User: What is the target, and where does the binder sit on it?

Reply: The target is the FKBP-type prolyl isomerase domain of trigger factor from Protochlamydia amoebophila. The binder, a nanobody, is modelled against a set of strands and their neighboring loops. Every structure and binding outcome here is computed rather than measured.

User: These are the starting sequences.

Target: GDFINVDVTILEETPRLIIDNQRTQVNQSGLPSWIQEKVIGLNAGASAEGMTQPNEKFPDPDFKSVPFRVTVKTIWQGNMP

Nanobody: QVQLVESGGGLVQAGGSLRLSCAASGRTISDYAVAWFRRAPGKEREFVAAISWLIGFRYYTDSVKGRFTISRDHAKNTVSLQMNSLRPEDTAVYYCAAARVLNIDNTAGYSWGQGTRVTVSA

Co-folded model of the target and the binder:
Amino acid sequence: GDFINVDVTILEETPRLIIDNQRTQVNQSGLPSWIQEKVIGLNAGASAEGMTQPNEKFPDPDFKSVPFRVTVKTIWQGNMP
Amino acid sequence: QVQLVESGGGLVQAGGSLRLSCAASGRTISDYAVAWFRRAPGKEREFVAAISWLIGFRYYTDSVKGRFTISRDHAKNTVSLQMNSLRPEDTAVYYCAAARVLNIDNTAGYSWGQGTRVTVSA
């Protein structure tokens, strides 16, 4: 898959950026699957929203599912239509 | 301001394992991304692995995927890097770093530990 740069923002009371322009490879390990599924098919500049999911391999008793937005900032490996 | 102290470095033979720890003080790391970087002799500091606590996001540079695991212990306010199947090219000083916003290409706002040395002998 192609590489993309994404922003991730938490959408509770006040939107809070938590990942800024992170390069990752589409369809590979680099983002959780529940973010990966949101970015498939998006063009640069597009966003999608969803709910965060726990990591079952590393339980976190403080985890709370919260709304998020992912924005595809750029698409790398270039000449993507 | 968060303060970070790394530990767990040492000398190990190729194929062996080490577990690094990064202890945070001054603030809890619950709102921080925490990352490991390393600097090999004569090379620039490079990204190794990161965890964004709030969303459970874990990211690894390609050369360590499947061998290294980043994890955290909320009760101890620590982040760990389990390093398995070590190779001589993993020899470096390993640094723990924290920031409120993860950006591995722009670390200007990161708080840094002092580093822990890892030597992997052939």

Numbering runs sequentially along each chain, with no antibody scheme. What do the nanobody mutations S52L, W53P, F57Y and L102F do?

Reply: In CDR2, Ser52 grazes target Ile18, Trp53 rests on target Asp62, and Phe57 covers target Ile19, Gly30, Leu31 and Pro32. In CDR3, Leu102 forms backbone hydrogen bonds with target Ile18 and Asp20.

This candidate is predicted to bind better and becomes the current lead. Leu52 and Phe102 meet target Ile19, Pro53 meets target Ile18, and Tyr57 keeps target Pro32. The backbone pairing persists. Covering the hydrophobic isoleucines probably helps, though no single mutation can be credited.

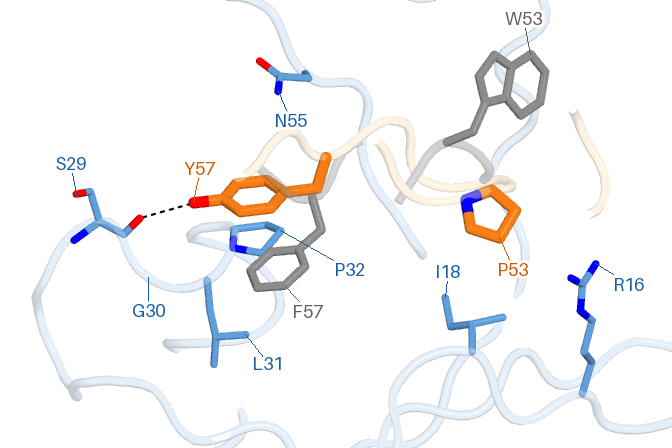
F57Y and W53P near target Ile18 and Pro32, with old side chains gray, new ones orange and target residues blue. Dashes in these pictures mark polar contacts in a single prediction; the discussion ignores those that don't recur across predictions.

User: What about P53L with I104T?

Reply: Pro53 lies against target Ile18, while Ile104 touches target Gln22 and makes a backbone hydrogen bond to it. Predicted affinity rises, making this the current lead. Leu53 has no stable contact, but Thr104 adds a side-chain hydrogen bond to target Gln22, and binder Asp31 gains a salt bridge with target Arg16. A small polar residue may suit the glutamine, although neither mutation is tested alone.

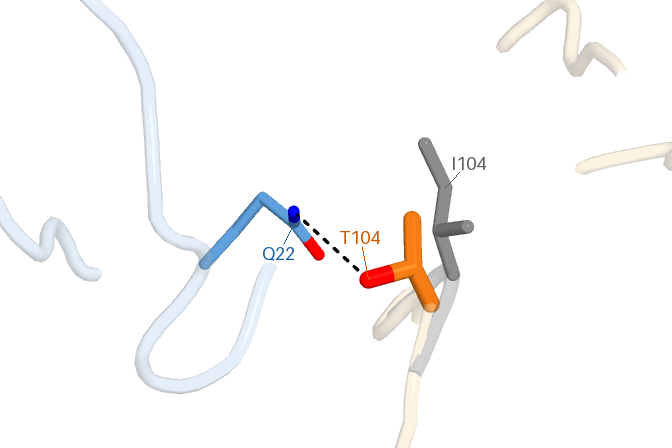
I104T beside target Gln22.

User: And Y57L with R100N?

Reply: In the current lead, Tyr57 covers target Gly30, Leu31 and Pro32, and Arg100 sits near the similarly charged target Arg16. Predicted affinity is about unchanged, so the lead stays. Leu57 retains target Leu31 and Pro32, while Asn100 brushes target Leu17 and Ile18. Reduced repulsion might offset reduced packing, or both may matter little.

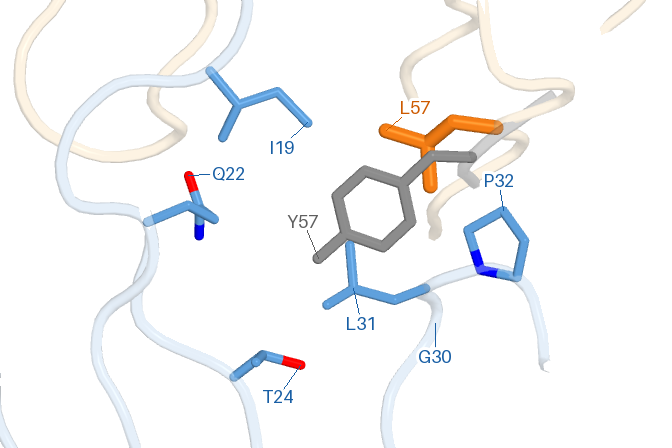
Y57L near target Gly30, Leu31 and Pro32.

User: How do F102L and T104I fare?

Reply: Phe102 contacts target Ile19 alongside its backbone pairing, and Thr104 touches and hydrogen-bonds to target Gln22. Restoring the starting residues is computed to be unfavorable, and neither is kept. Leu102 preserves the same contacts, but Ile104 holds only the backbone bond. The lost side-chain interactions with the glutamine, or leucine's smaller surface, could be responsible.

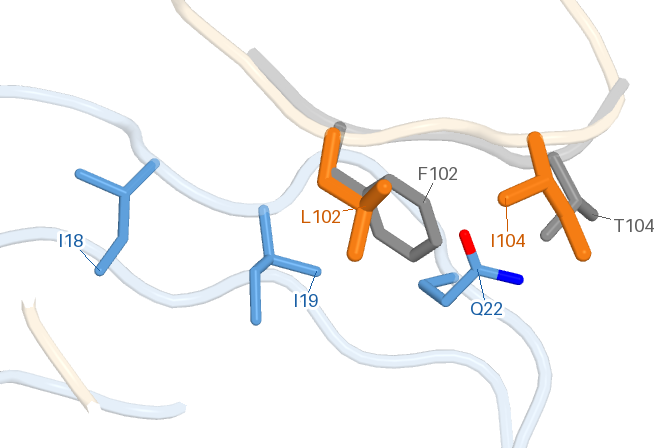
F102L and T104I with target Ile18, Ile19 and Gln22.

User: What happens with Y57D, V101L and T104E?

Reply: Tyr57 covers the target loop from Gly30 to Pro32, Val101 touches target Leu17, Ile19 and Asp20, and Thr104 bonds to target Gln22. The candidate is predicted to bind far more weakly and is dropped. Asp57 keeps only target Pro32, Leu101 adds target Ile18, and Glu104 keeps a hydrogen bond but loses its backbone bond and packing. Placing a charge against a nonpolar loop is plausibly costly.

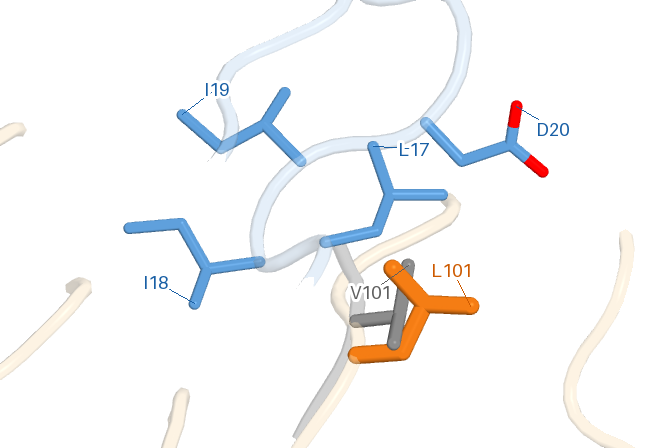
V101L among target Leu17, Ile18, Ile19 and Asp20.

User: What do Y59S and F102S give?

Reply: Tyr59 only skims target Gln22 and Arg23, whereas Phe102 pairs with the target strand and covers its Ile19. Predicted affinity falls sharply, and the current lead stands. No reliable pose emerges, so the new contacts are unknown. Trading two aromatic rings for serines may remove too much packing surface.

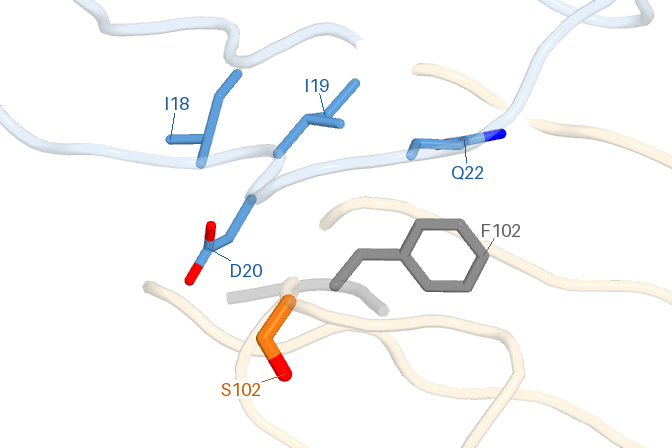
F102S with target Ile18, Ile19, Asp20 and Gln22.

User: How about Y57F, F102L, T104F and T107G?

Reply: Tyr57 sits on the target's Pro32 loop, Phe102 on its Ile19 and Thr104 on its Gln22, while Thr107 has no lasting contact. This set is computed to be strongly unfavorable and is discarded. Phe57 keeps the loop contacts and Gly107 stays unengaged. Leu102 loses its packing, Phe104 touches the glutamine without hydrogen bonds, and binder Asn103 loses its bonds to the backbone of target Asp20 and Asn21. A looser CDR3 fit is a likely cause.

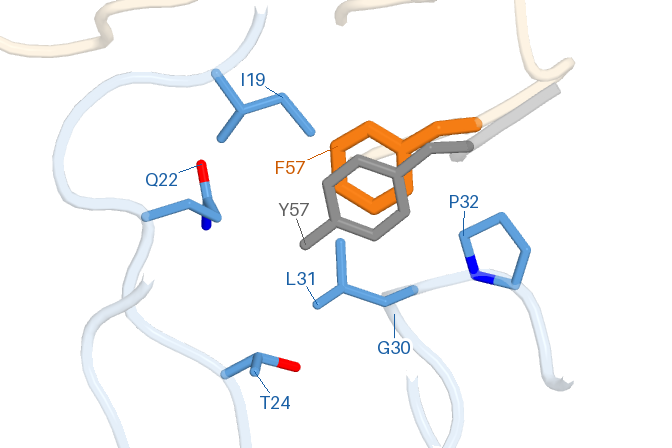
Y57F beside target Gly30, Leu31 and Pro32.

User: And D31Q with F102H?

Reply: Asp31, in CDR1, forms the salt bridge with target Arg16, and Phe102 covers target Ile19. The pair is predicted to bind worse, so the current lead remains. Gln31 hydrogen-bonds to the arginine without pairing charges, and His102 keeps the backbone bonds but loses the isoleucine contact. Either loss could matter, and a new salt bridge from binder Arg72 to target Asp62 apparently does not compensate.

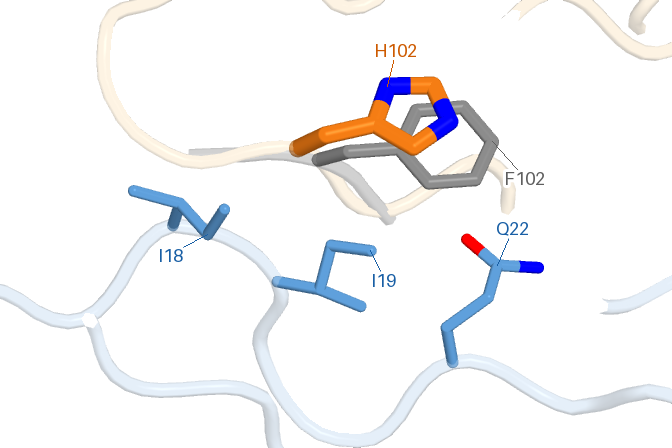
F102H near target Ile18, Ile19 and Gln22.

User: What comes of L52V and R100W?

Reply: Leu52 touches target Ile19, and Arg100 lies near target Arg16. Predicted binding stays about level, and neither mutation is adopted. Val52 still reaches the isoleucine, and Trp100 leans on the arginine, but binder Thr104 loses its hydrogen bonds to target Gln22. Gains and losses may cancel, and those bonds appear not to be indispensable.

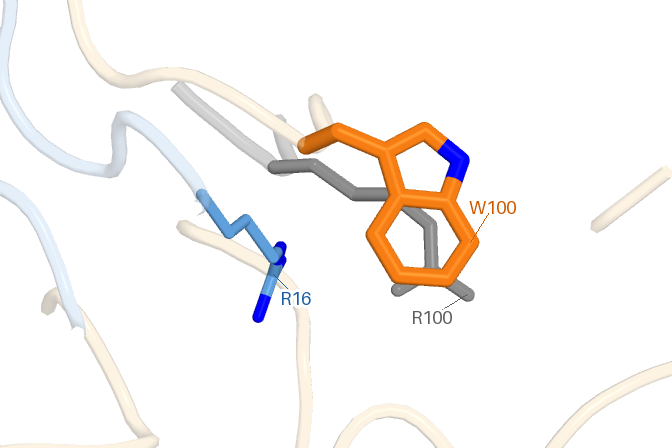
R100W beside target Arg16.

User: What about L53P, R58P and D105R?

Reply: Leu53 and Asp105 have no stable target contact, and Arg58 rests on target Phe58. This candidate is predicted to bind more tightly and becomes the current lead.

Pro53 and its neighbor Leu54 now touch target Ile18, while Pro58 grazes target Gly30 and Asn55. Binder Tyr57 trades target Leu31 for Asn55, and binder Tyr59 takes over that leucine. Prolines restrict the backbone and may hold CDR2 in a suitable shape. Arg105 approaches target Arg23, a like-charge pairing that does not explain the gain.

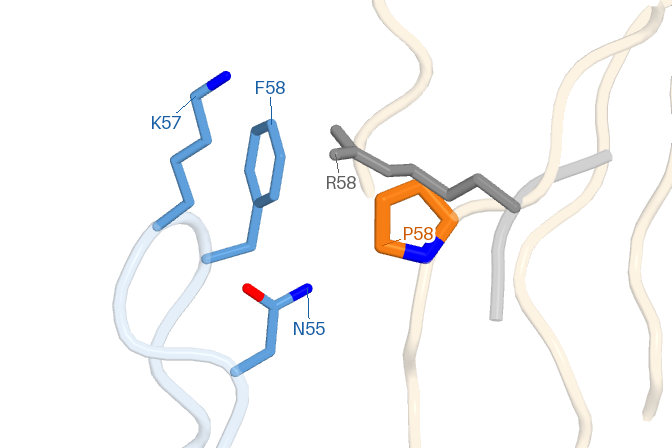
R58P near target Asn55, Lys57 and Phe58.

User: How do P53S, Y57F, P58T and F102L compare?

Reply: Pro53 touches target Ile18, Tyr57 target Pro32 and Asn55, and Phe102 target Ile19 and Gln22, while Pro58 makes only glancing contact. Predicted affinity falls steeply, leaving the current lead in place. Ser53 disengages, Phe57 moves onto target Ile19, Gln22, Gly30 and Leu31, Thr58 meets target Phe58, and Leu102 loses the glutamine. Binder Leu54 also leaves target Arg16 and Ile18, suggesting that CDR2 settles less well.

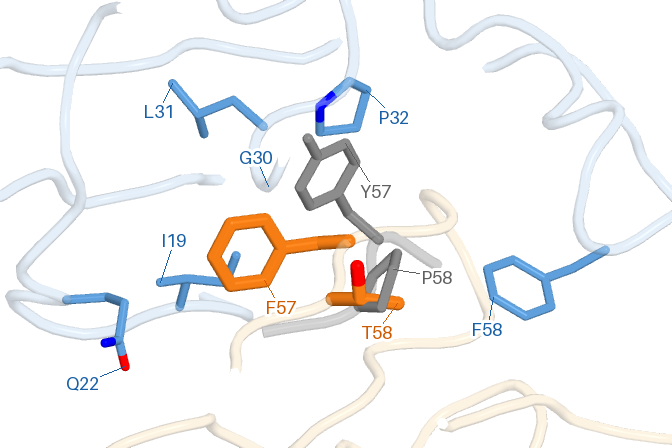
Y57F and P58T near target Ile19, Leu31 and Phe58, with the old binder laid onto the new pose.

User: And Y57F with Y110D?

Reply: Tyr57 contacts target Pro32 and Asn55, and Tyr110 has no persistent partner on the target. The candidate is predicted to bind far worse and is set aside. Phe57 covers target Gly30 through Pro32 but leaves Asn55, and binder Leu54 loses target Ile18. Asp110 stays out of contact. The tyrosine hydroxyl may help position CDR2, or Asp110 may disturb CDR3; the contacts cannot separate these possibilities.

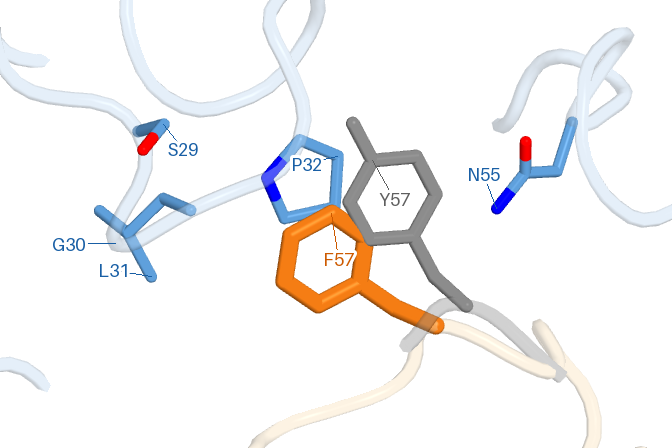
Y57F with target Gly30, Leu31, Pro32 and Asn55.

User: What do P53Q and G56T do?

Reply: Pro53 rests on target Ile18, and Gly56 just reaches target Asn55. The change is computed to be highly unfavorable and is not kept. Gln53 retains the isoleucine and Thr56 hydrogen-bonds to target Asp60, but the pose shifts. Binder Leu54, Tyr57 and Phe102 lose target Ile18, Asn55 and Gln22, respectively. Proline and glycine may together support a loop shape worth more than the added bond.

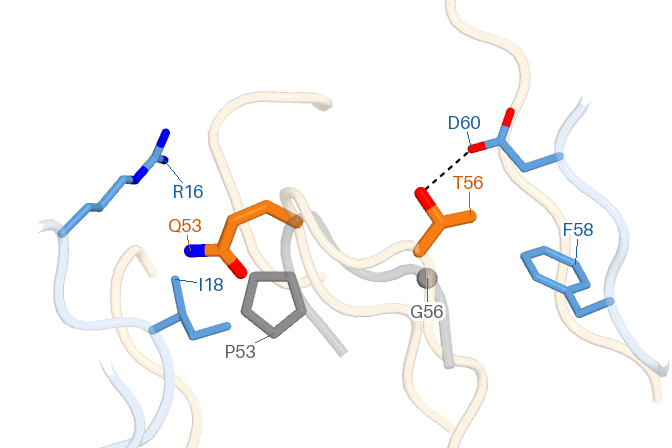
P53Q and G56T near target Ile18 and Asp60.

User: What follows from I55L, P58A, Y59M and F102P?

Reply: Ile55 touches target Ile18 and Trp34, Pro58 skims target Gly30 and Asn55, Tyr59 covers target Gly30 and Leu31, and Phe102 pairs with the target strand. This candidate is predicted to bind much more weakly and is rejected. It has no dependable pose to inspect. Proline lacks a backbone amide hydrogen, so Pro102 could break the strand pairing, though the other mutations may contribute.

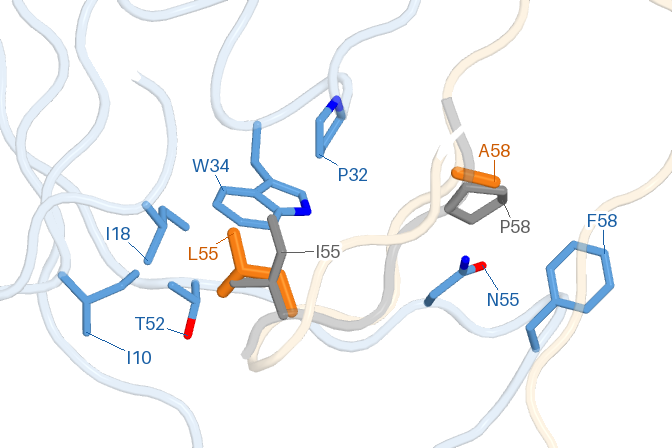
I55L and P58A near target Ile18, Trp34 and Asn55, with the variant laid onto the earlier design's pose.

User: How about L52D, P53S and Y57W?

Reply: Leu52 covers target Ile19, Pro53 target Ile18, and Tyr57 target Pro32 and Asn55. Predicted affinity falls a long way, so the current lead holds. Again the pose is too uncertain to assign contacts. Burying aspartate against isoleucine would probably be costly, and serine or the bulky tryptophan could also alter the loop's fit.

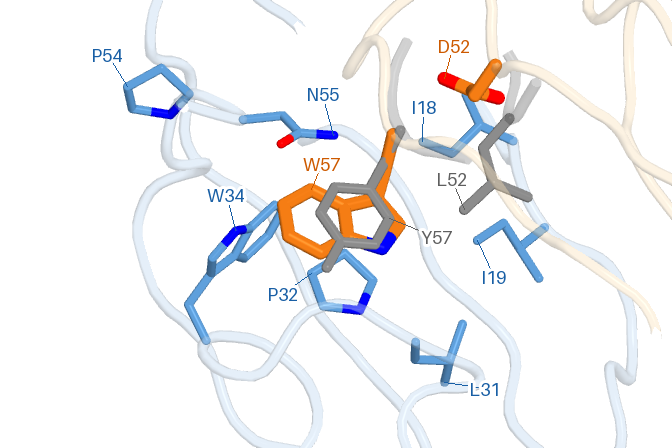
Y57W and L52D near target Ile19, Pro32 and Asn55.

User: And P53F, L54D, G56W and R105D?

Reply: Pro53 touches target Ile18, and Leu54 spans target Ile10, Arg16 and Ile18. Gly56 brushes target Asn55, and Arg105 neighbors target Arg23. The combination is predicted to bind much worse and is dropped. Phe53 keeps the isoleucine contact, but Asp54, Trp56 and Asp105 find no steady partners. Losing the leucine's hydrophobic packing is one plausible cause.

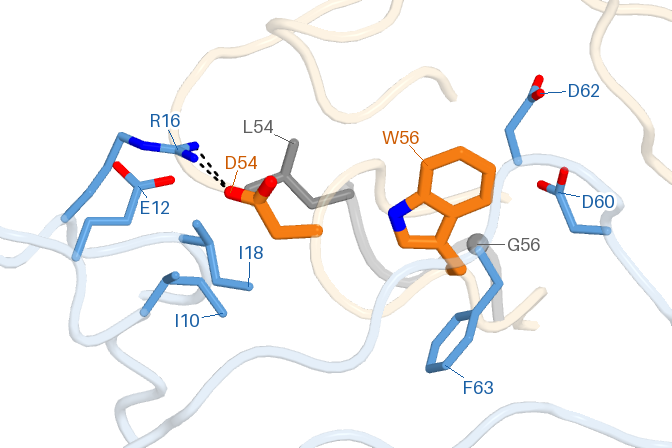
L54D and G56W near target Ile10, Arg16, Ile18 and Asp60.

User: What happens with P53W and Y57F?

Reply: Pro53 sits on target Ile18, and Tyr57 on target Pro32 and Asn55. Predicted affinity falls, and the current lead is retained. Trp53 makes no stable contact, Phe57 exchanges target Asn55 for Leu31, and target Arg16 loses its packing with binder Leu54 and its backbone bond with binder Asp31. CDR2 probably sits less snugly.

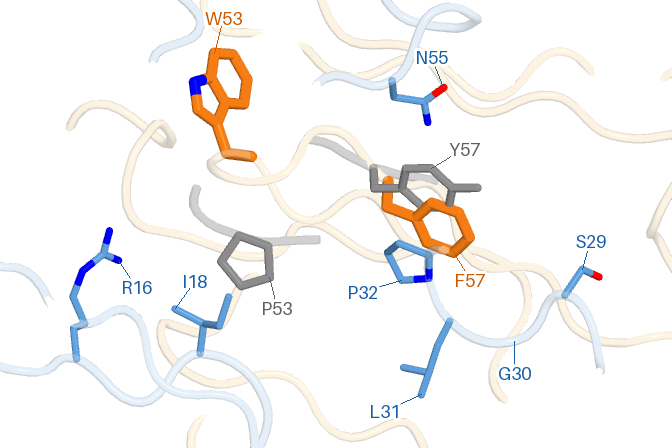
Y57F and P53W with target Arg16, Ile18, Pro32 and Asn55.

User: Which design is best overall?

Reply: It is the candidate that introduces L53P, R58P and D105R. Relative to the start, it carries S52L, W53P, F57Y, R58P, L102F, I104T and D105R. It is predicted to bind far better than the starting nanobody, with moderate confidence in the modelled interface.

Final sequence: QVQLVESGGGLVQAGGSLRLSCAASGRTISDYAVAWFRRAPGKEREFVAAILPLIGYPYYTDSVKGRFTISRDHAKNTVSLQMNSLRPEDTAVYYCAAARVFNTRNTAGYSWGQGTRVTVSA

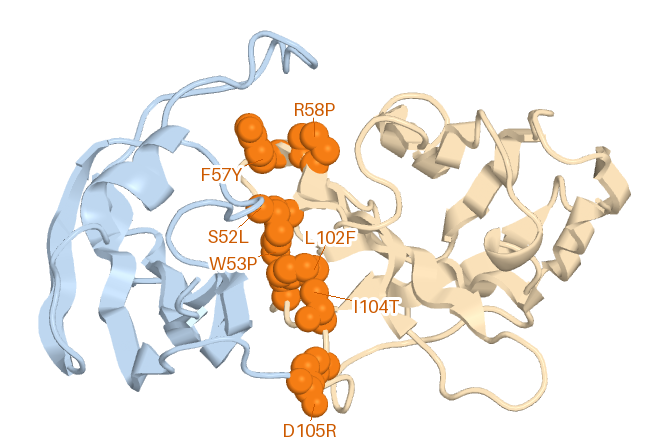
The whole final complex, with the target pale blue, the binder pale orange and side chains that differ from the start as orange spheres.

User: What does this target want from a binder?

Reply: The predictions favor a CDR3 that pairs its backbone with target Ile18 and Asp20 and covers target Ile19, using binder Val101 and Phe102. Beside them, the small polar side chains of binder Asn103 and Thr104 suit target Asp20 through Gln22, while binder Asp31 complements target Arg16.

In CDR2, they favor nonpolar side chains at binder positions 52 to 55, over target Ile10, Ile18, Ile19 and Trp34. Binder Tyr57 and Tyr59 cover the target's Pro32 loop, with binder Pro53, Gly56 and Pro58 probably setting the shape. Binder position 100 appears tolerant.

The predictions argue against acidic residues on the hydrophobic patch, bulk at binder position 56, and replacing binder Phe102 or swapping binder Tyr57 for phenylalanine. Because every candidate combines mutations, each single-position preference remains an inference.